# Side-chain swaps in a minibinder against a Dactylosporangium (2Fe-2S)-binding protein

Target, the (2Fe-2S)-binding protein or possibly one domain of it: MIRLADIPVGEGRAYEIDGELVAVFHLRDGTVRAVSGICPHAGGPLADGLVDLRQVVCPLHQHTFDLATGCSTSGQADLTVYASTVDEEGNVSVRSTTTSRSA

Starting binder: LRRLMRFLRRFVRTQLRYHGLSEADVPREAREILAAFRRVLPRFMPPDEEEDRVEVTPELLSALGEALAPYAKYISMENIEANLRFWAARQ

All structures and binding outcomes here were predicted by computer, not measured.

## 1. Phe11Ile

Swapping binder Phe11 for Ile sent computed binding down, so the starting design remained the reference. From helix 1, the ring had rested on target Pro59. The mutant could not be placed reliably, leaving no contacts to explain the drop.

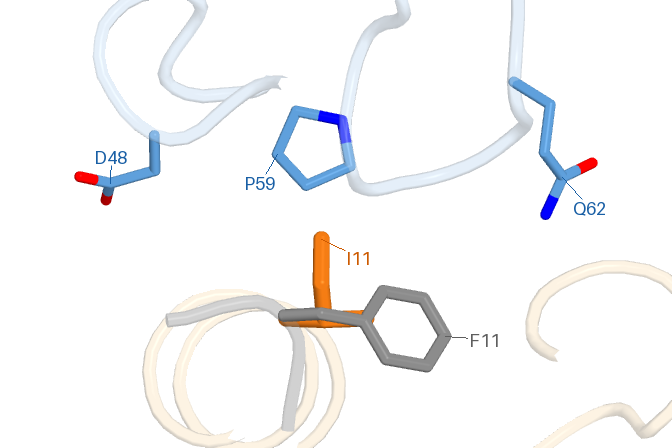
Binder Phe11Ile near target Asp48, Pro59 and Gln62, with the old side chain gray, the new one orange and target residues blue. Throughout, dashed lines are the polar contacts of just the one model drawn; the text goes by what most predictions agree on, which may be fewer bonds.

## 2. Ala82Leu

Ala82Leu, in binder helix 4, was inferior by the score and was discarded. Both side chains touched target Gln62, but neighboring binder Asn83 lost its own contact there. The bulkier leucine may have crowded the site.

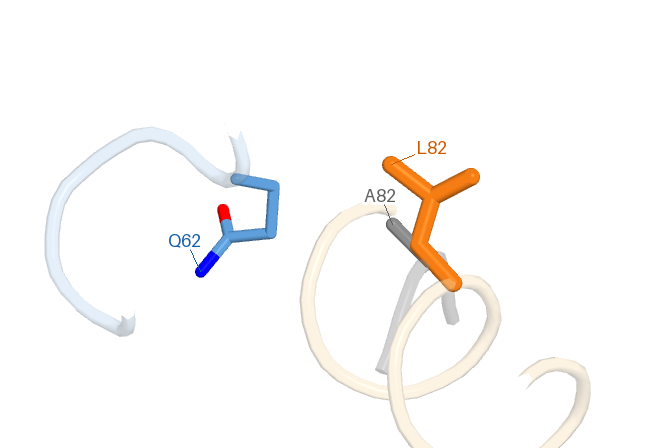
Ala82Leu beside target Gln62.

## 3. Asn83Gln

Predicted affinity increased with Asn83Gln, which became the reference. From helix 4, asparagine had leaned on target Leu50 and Gln62; glutamine instead hydrogen-bonded to the backbone of target Cys58. Its extra methylene probably brought the amide within reach.

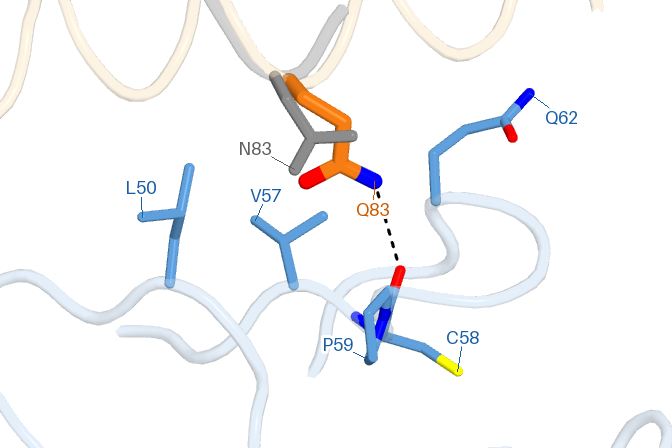
Asn83Gln with target Leu50, Cys58 and Gln62.

## 4. Tyr18Glu and Arg90Trp

Computed binding fell sharply with Tyr18Glu and Arg90Trp, and neither was kept. In helix 1, Tyr18 had covered target Leu60 and His61, whereas glutamate touched only Leu60. In the binder's tail, tryptophan removed a like-charge pairing with target Arg28 and lay against that residue and Asp52. Losing the tyrosine ring was a plausible cause, though the swaps were not separated.

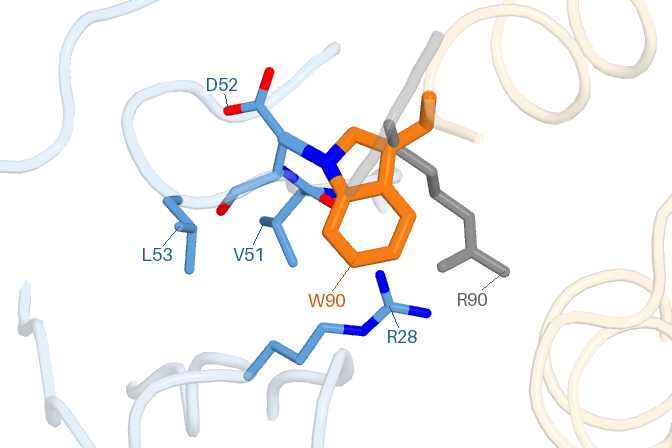
Arg90Trp near target Arg28 and Asp52.

## 5. Thr14Ala

Thr14Ala left predicted affinity essentially unchanged and was not adopted. This helix 1 position kept target Pro45 and Pro59 but gave up Leu60. Binder Gln15 took up packing on Leu60, while binder Asn79 and Arg90 gained hydrogen bonds, perhaps offsetting the loss.

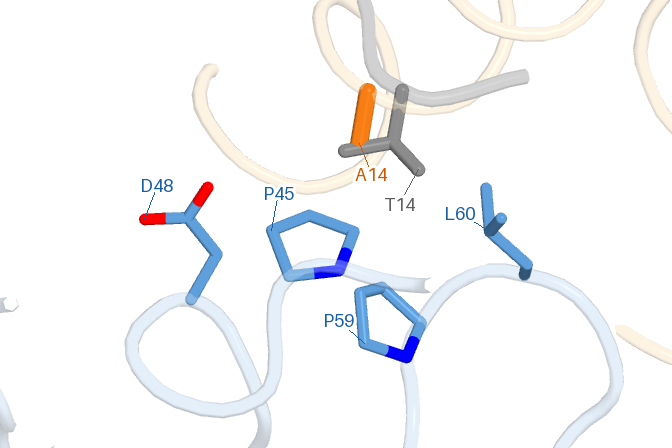
Thr14Ala facing target Pro45, Pro59 and Leu60.

## 6. Gln15Met

The Gln15Met mutant was inferior by the score, and the reference stood. From helix 1, glutamine had hydrogen-bonded to the backbone of target Pro59 and Leu60; methionine merely touched Leu60. Binder Gln83 also lost its bond to target Cys58. Although binder Arg10 gained bonds elsewhere, this loop apparently suited a polar partner better.

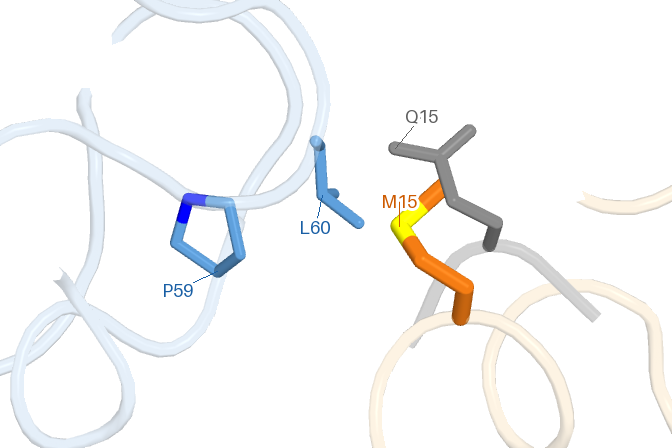
Gln15Met beside target Pro59 and Leu60.

## 7. Phe7Lys

With Phe7Lys, in helix 1, computed binding went down and the swap was dropped. Lysine retained the ring's contact with target Leu50 and added a hydrogen bond to the backbone of target Gly10. However, binder Gln83 let go of target Cys58, and binder Arg10 neared the like-charged target Arg13. Those shifts may have outweighed the gain.

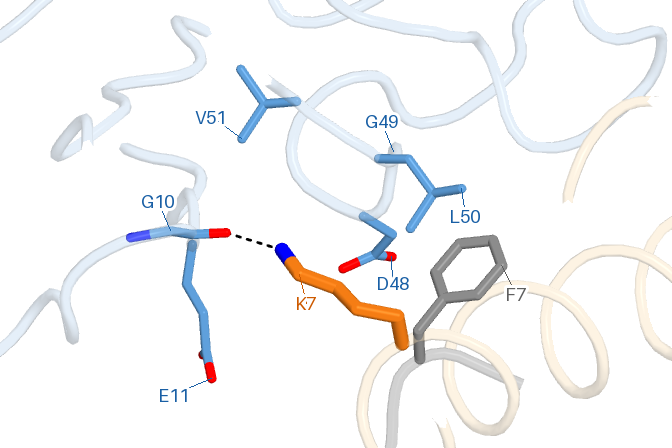
Phe7Lys near target Gly10 and Leu50.

## 8. Phe11Ile and Pro27Ala

Together, Phe11Ile and Pro27Ala raised predicted affinity and gave a new reference. Isoleucine kept the hydrophobic contact with target Pro59, while position 27, in helix 2, had no lasting target contact before or after. Nearby, binder Phe7 gained target Gly49, though binder Asn79 lost its bond to target Leu60.

Phe11Ile alone had lowered computed binding in an earlier background. Pro27Ala may have helped by easing a backbone constraint, or Gln83 may have changed the context; the contacts did not settle it.

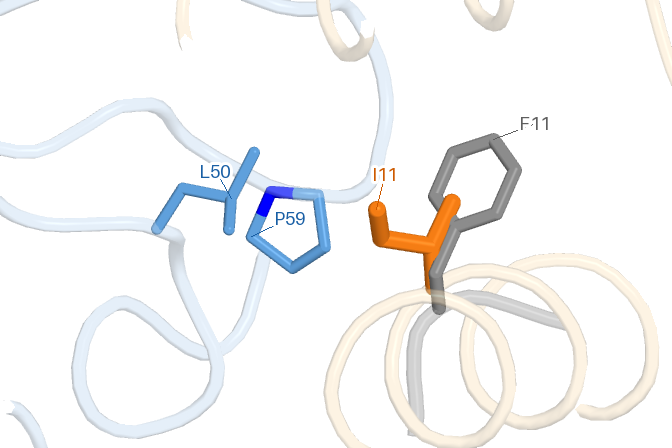
Phe11Ile with target Leu50 and Pro59.

## 9. Thr14Ala

On this reference, Thr14Ala was superior by the score and was carried forward. Alanine again held target Pro45 and Pro59 without Leu60, but now binder Tyr18 also reached target Ala42. The smaller side chain may have let helix 1 settle differently, a benefit that seemed to depend on its surroundings.

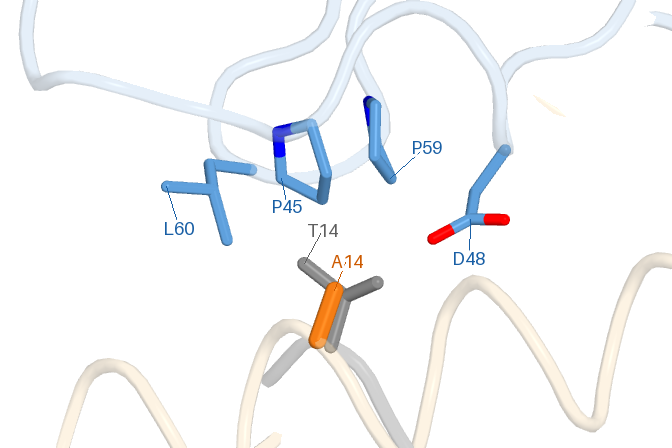
Thr14Ala against target Pro45, Pro59 and Leu60.

## 10. Glu78Asp and Phe86Leu

Predicted affinity decreased steeply with Glu78Asp and Phe86Leu, both in helix 4, and the pair was set aside. Glu78 had only grazed target Gln62, and aspartate made no lasting contact. Phe86 had spanned target Leu50, Val51, Asp52, Gln55 and Val57, of which leucine retained only Val57. Shrinking this broad contact was the likelier cause.

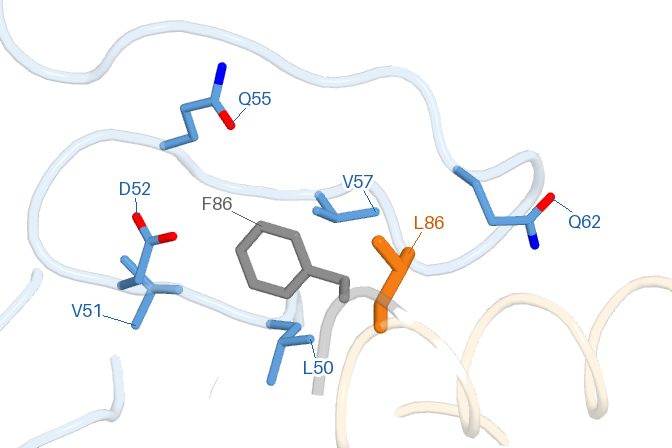
Phe86Leu over target Leu50, Val51, Asp52, Gln55 and Val57.

## 11. Arg6Glu and Ala14Thr

Combining Arg6Glu with Ala14Thr drove computed binding far down, so the reference held. At helix 1 position 6, a salt bridge with target Glu11 became a pairing of negative charges. Threonine regained target Leu60 but undid the preceding improvement. Repulsion probably added to that cost.

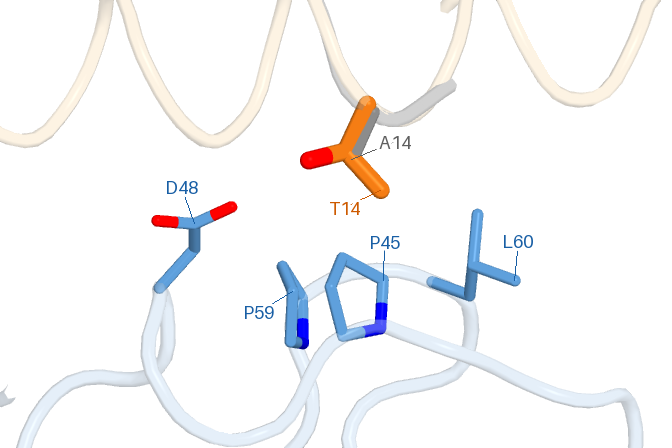
Ala14Thr near target Pro45, Pro59 and Leu60.

## 12. Ala14Val and Phe86Lys

The mutant carrying Ala14Val and Phe86Lys was greatly inferior by the score and was abandoned. No dependable binding arrangement emerged. Valine might have crowded target Pro45 and Pro59, and charged lysine was presumably a poor substitute for a ring over target Leu50 and Val57.

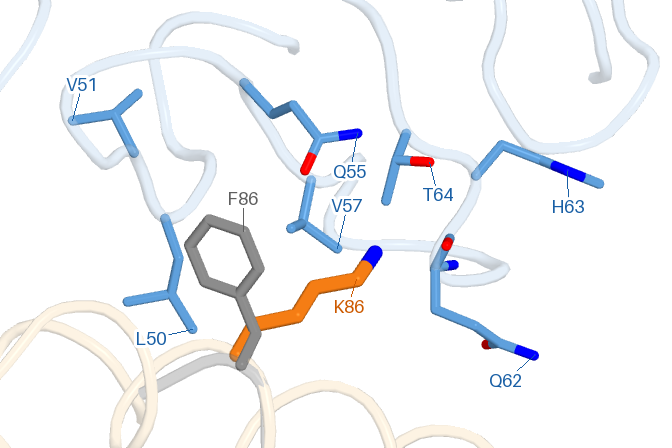
Phe86Lys laid onto the reference's pose, near target Leu50, Val51, Gln55 and Val57.

## 13. Arg10Tyr and Ile11Phe

Arg10Tyr with Ile11Phe caused a large decrease in predicted affinity, and neither swap was retained. In helix 1, Arg10 had formed a salt bridge with target Glu11 and touched Asp48, while Ile11 had nestled against target Leu50 and Pro59. The mutant's placement was uncertain, but neutral tyrosine could not have supplied that salt bridge.

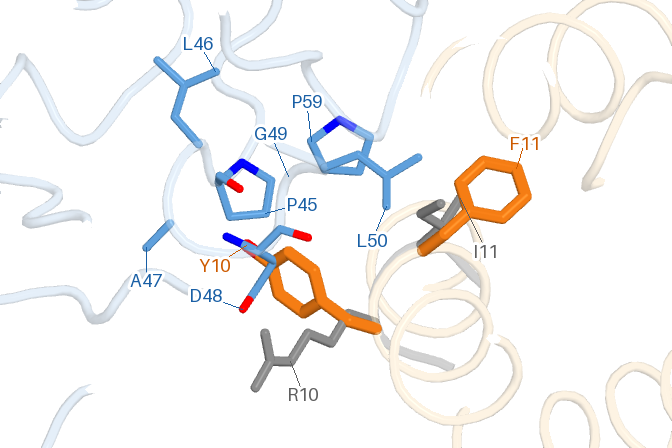
Arg10Tyr and Ile11Phe laid onto the reference's pose, near target Asp48, Leu50 and Pro59.

## 14. Gln83Val

Computed binding dropped heavily with Gln83Val, leaving the reference in place. Glutamine had touched target Leu50 and bonded to the Cys58 backbone; valine touched only target Gln62. Together with the asparagine result, this suggested that the position needed both reach and a polar tip.

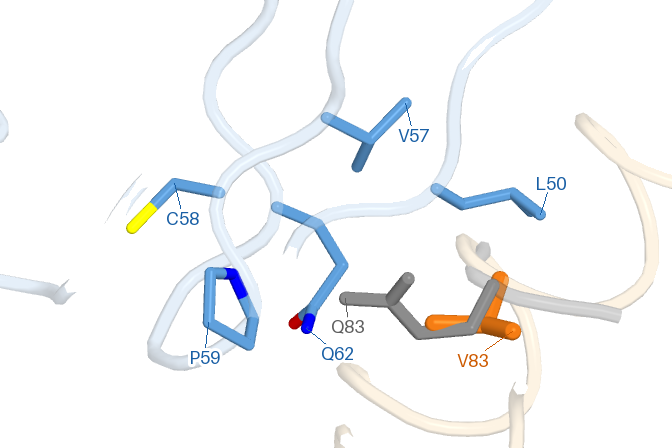
Gln83Val with target Leu50, Cys58 and Gln62.

## 15. Phe7Gln and Phe86Tyr

Phe7Gln plus Phe86Tyr sent computed binding up, and this mutant took over as the reference. Glutamine kept target Leu50 but released Glu11 and Gly49. Tyrosine preserved all of Phe86's packing and added hydrogen bonds to target Asp52 and to the backbone of Asp52 and Gln55. Meanwhile, binder Arg10 moved its salt bridge from target Glu11 to Asp48. The new hydroxyl was a plausible source of the gain, but neither swap was tested alone.

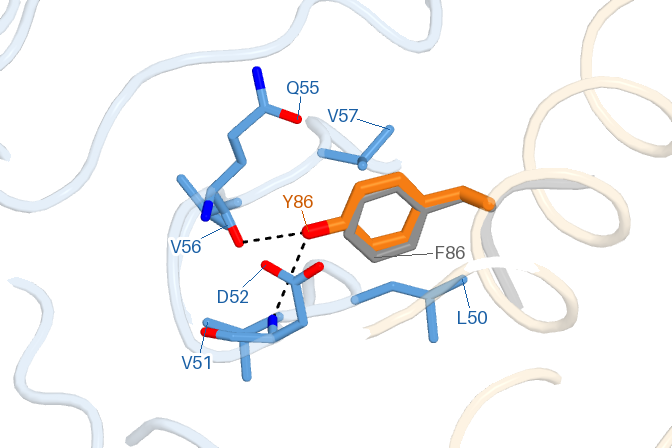
Phe86Tyr with target Leu50, Asp52, Gln55 and Val57.

## 16. Ile11Phe and Tyr86Phe

Predicted affinity decreased with Ile11Phe and Tyr86Phe, so both were declined. Position 11 kept target Pro59 but lost Leu50. Position 86 kept its packing but forfeited its hydrogen bonds, and binder Gln83 lost its bond to target Cys58. Any of these losses could have contributed.

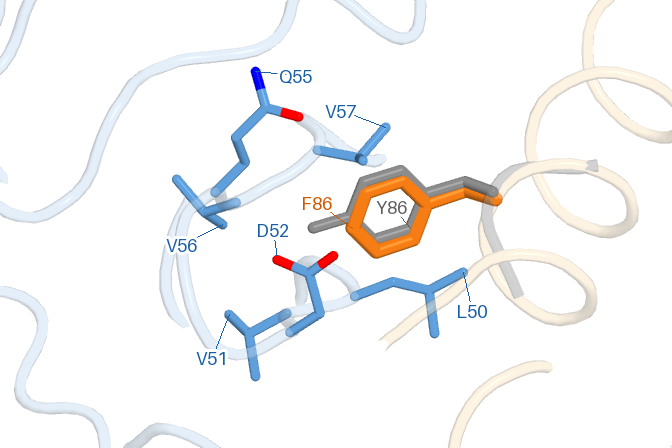
Tyr86Phe near target Asp52, Gln55 and Val57.

## 17. Arg6Phe and Arg10Tyr

By the score, Arg6Phe with Arg10Tyr was far inferior, and the reference stayed. Arg6 had paired with target Glu11, while Arg10 had paired with target Asp48 and bonded to the backbone of Gly12 and Ala47. The mutant gave no trustworthy complex, plausibly because neutral rings could not replace those salt bridges.

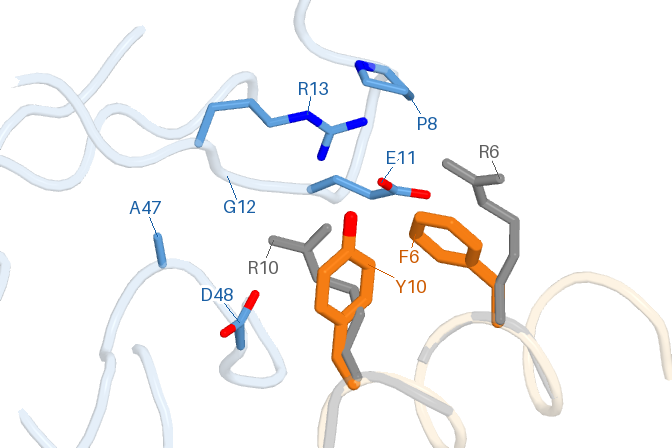
Arg6Phe and Arg10Tyr laid onto the reference's pose, near target Glu11, Gly12, Ala47 and Asp48.

## What the predictions favor

The best design was mutant 15, carrying Phe7Gln, Phe11Ile, Thr14Ala, Pro27Ala, Asn83Gln and Phe86Tyr. It had a confidently modelled interface and far higher predicted affinity than the start.

Final binder: LRRLMRQLRRIVRAQLRYHGLSEADVAREAREILAAFRRVLPRFMPPDEEEDRVEVTPELLSALGEALAPYAKYISMENIEAQLRYWAARQ

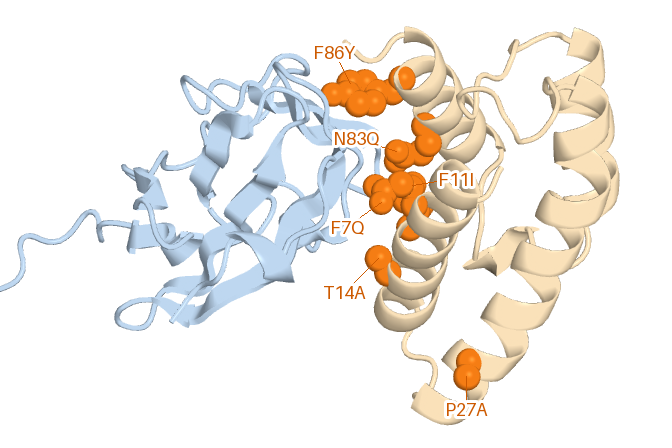
The final complex, with the target pale blue, the binder pale orange and side chains that differ from the start as orange spheres.

On binder helix 1, the predictions favored arginines at 6 and 10, facing target Glu11 and Asp48, and a small residue at 14 against the target's prolines. They also favored glutamine at 15 for the target's Pro59 and Leu60 backbone and, less certainly, tyrosine at 18 over Leu60 and His61. Binder Gln7 and Ile11, both on target Leu50, advanced only alongside other swaps.

On helix 4, they favored a small residue at 82, glutamine at 83 to reach the target's Cys58 backbone, and an aromatic ring at 86. Tyrosine looked best there, covering target Leu50 and Val57 while bonding to Asp52 and Gln55.

The changes to avoid were lysine at binder position 7, bulk at 82 and nonpolar replacements at 15 or 83. Losing either helix 1 arginine or the ring at 86 also accompanied large falls in computed binding, though always in paired swaps.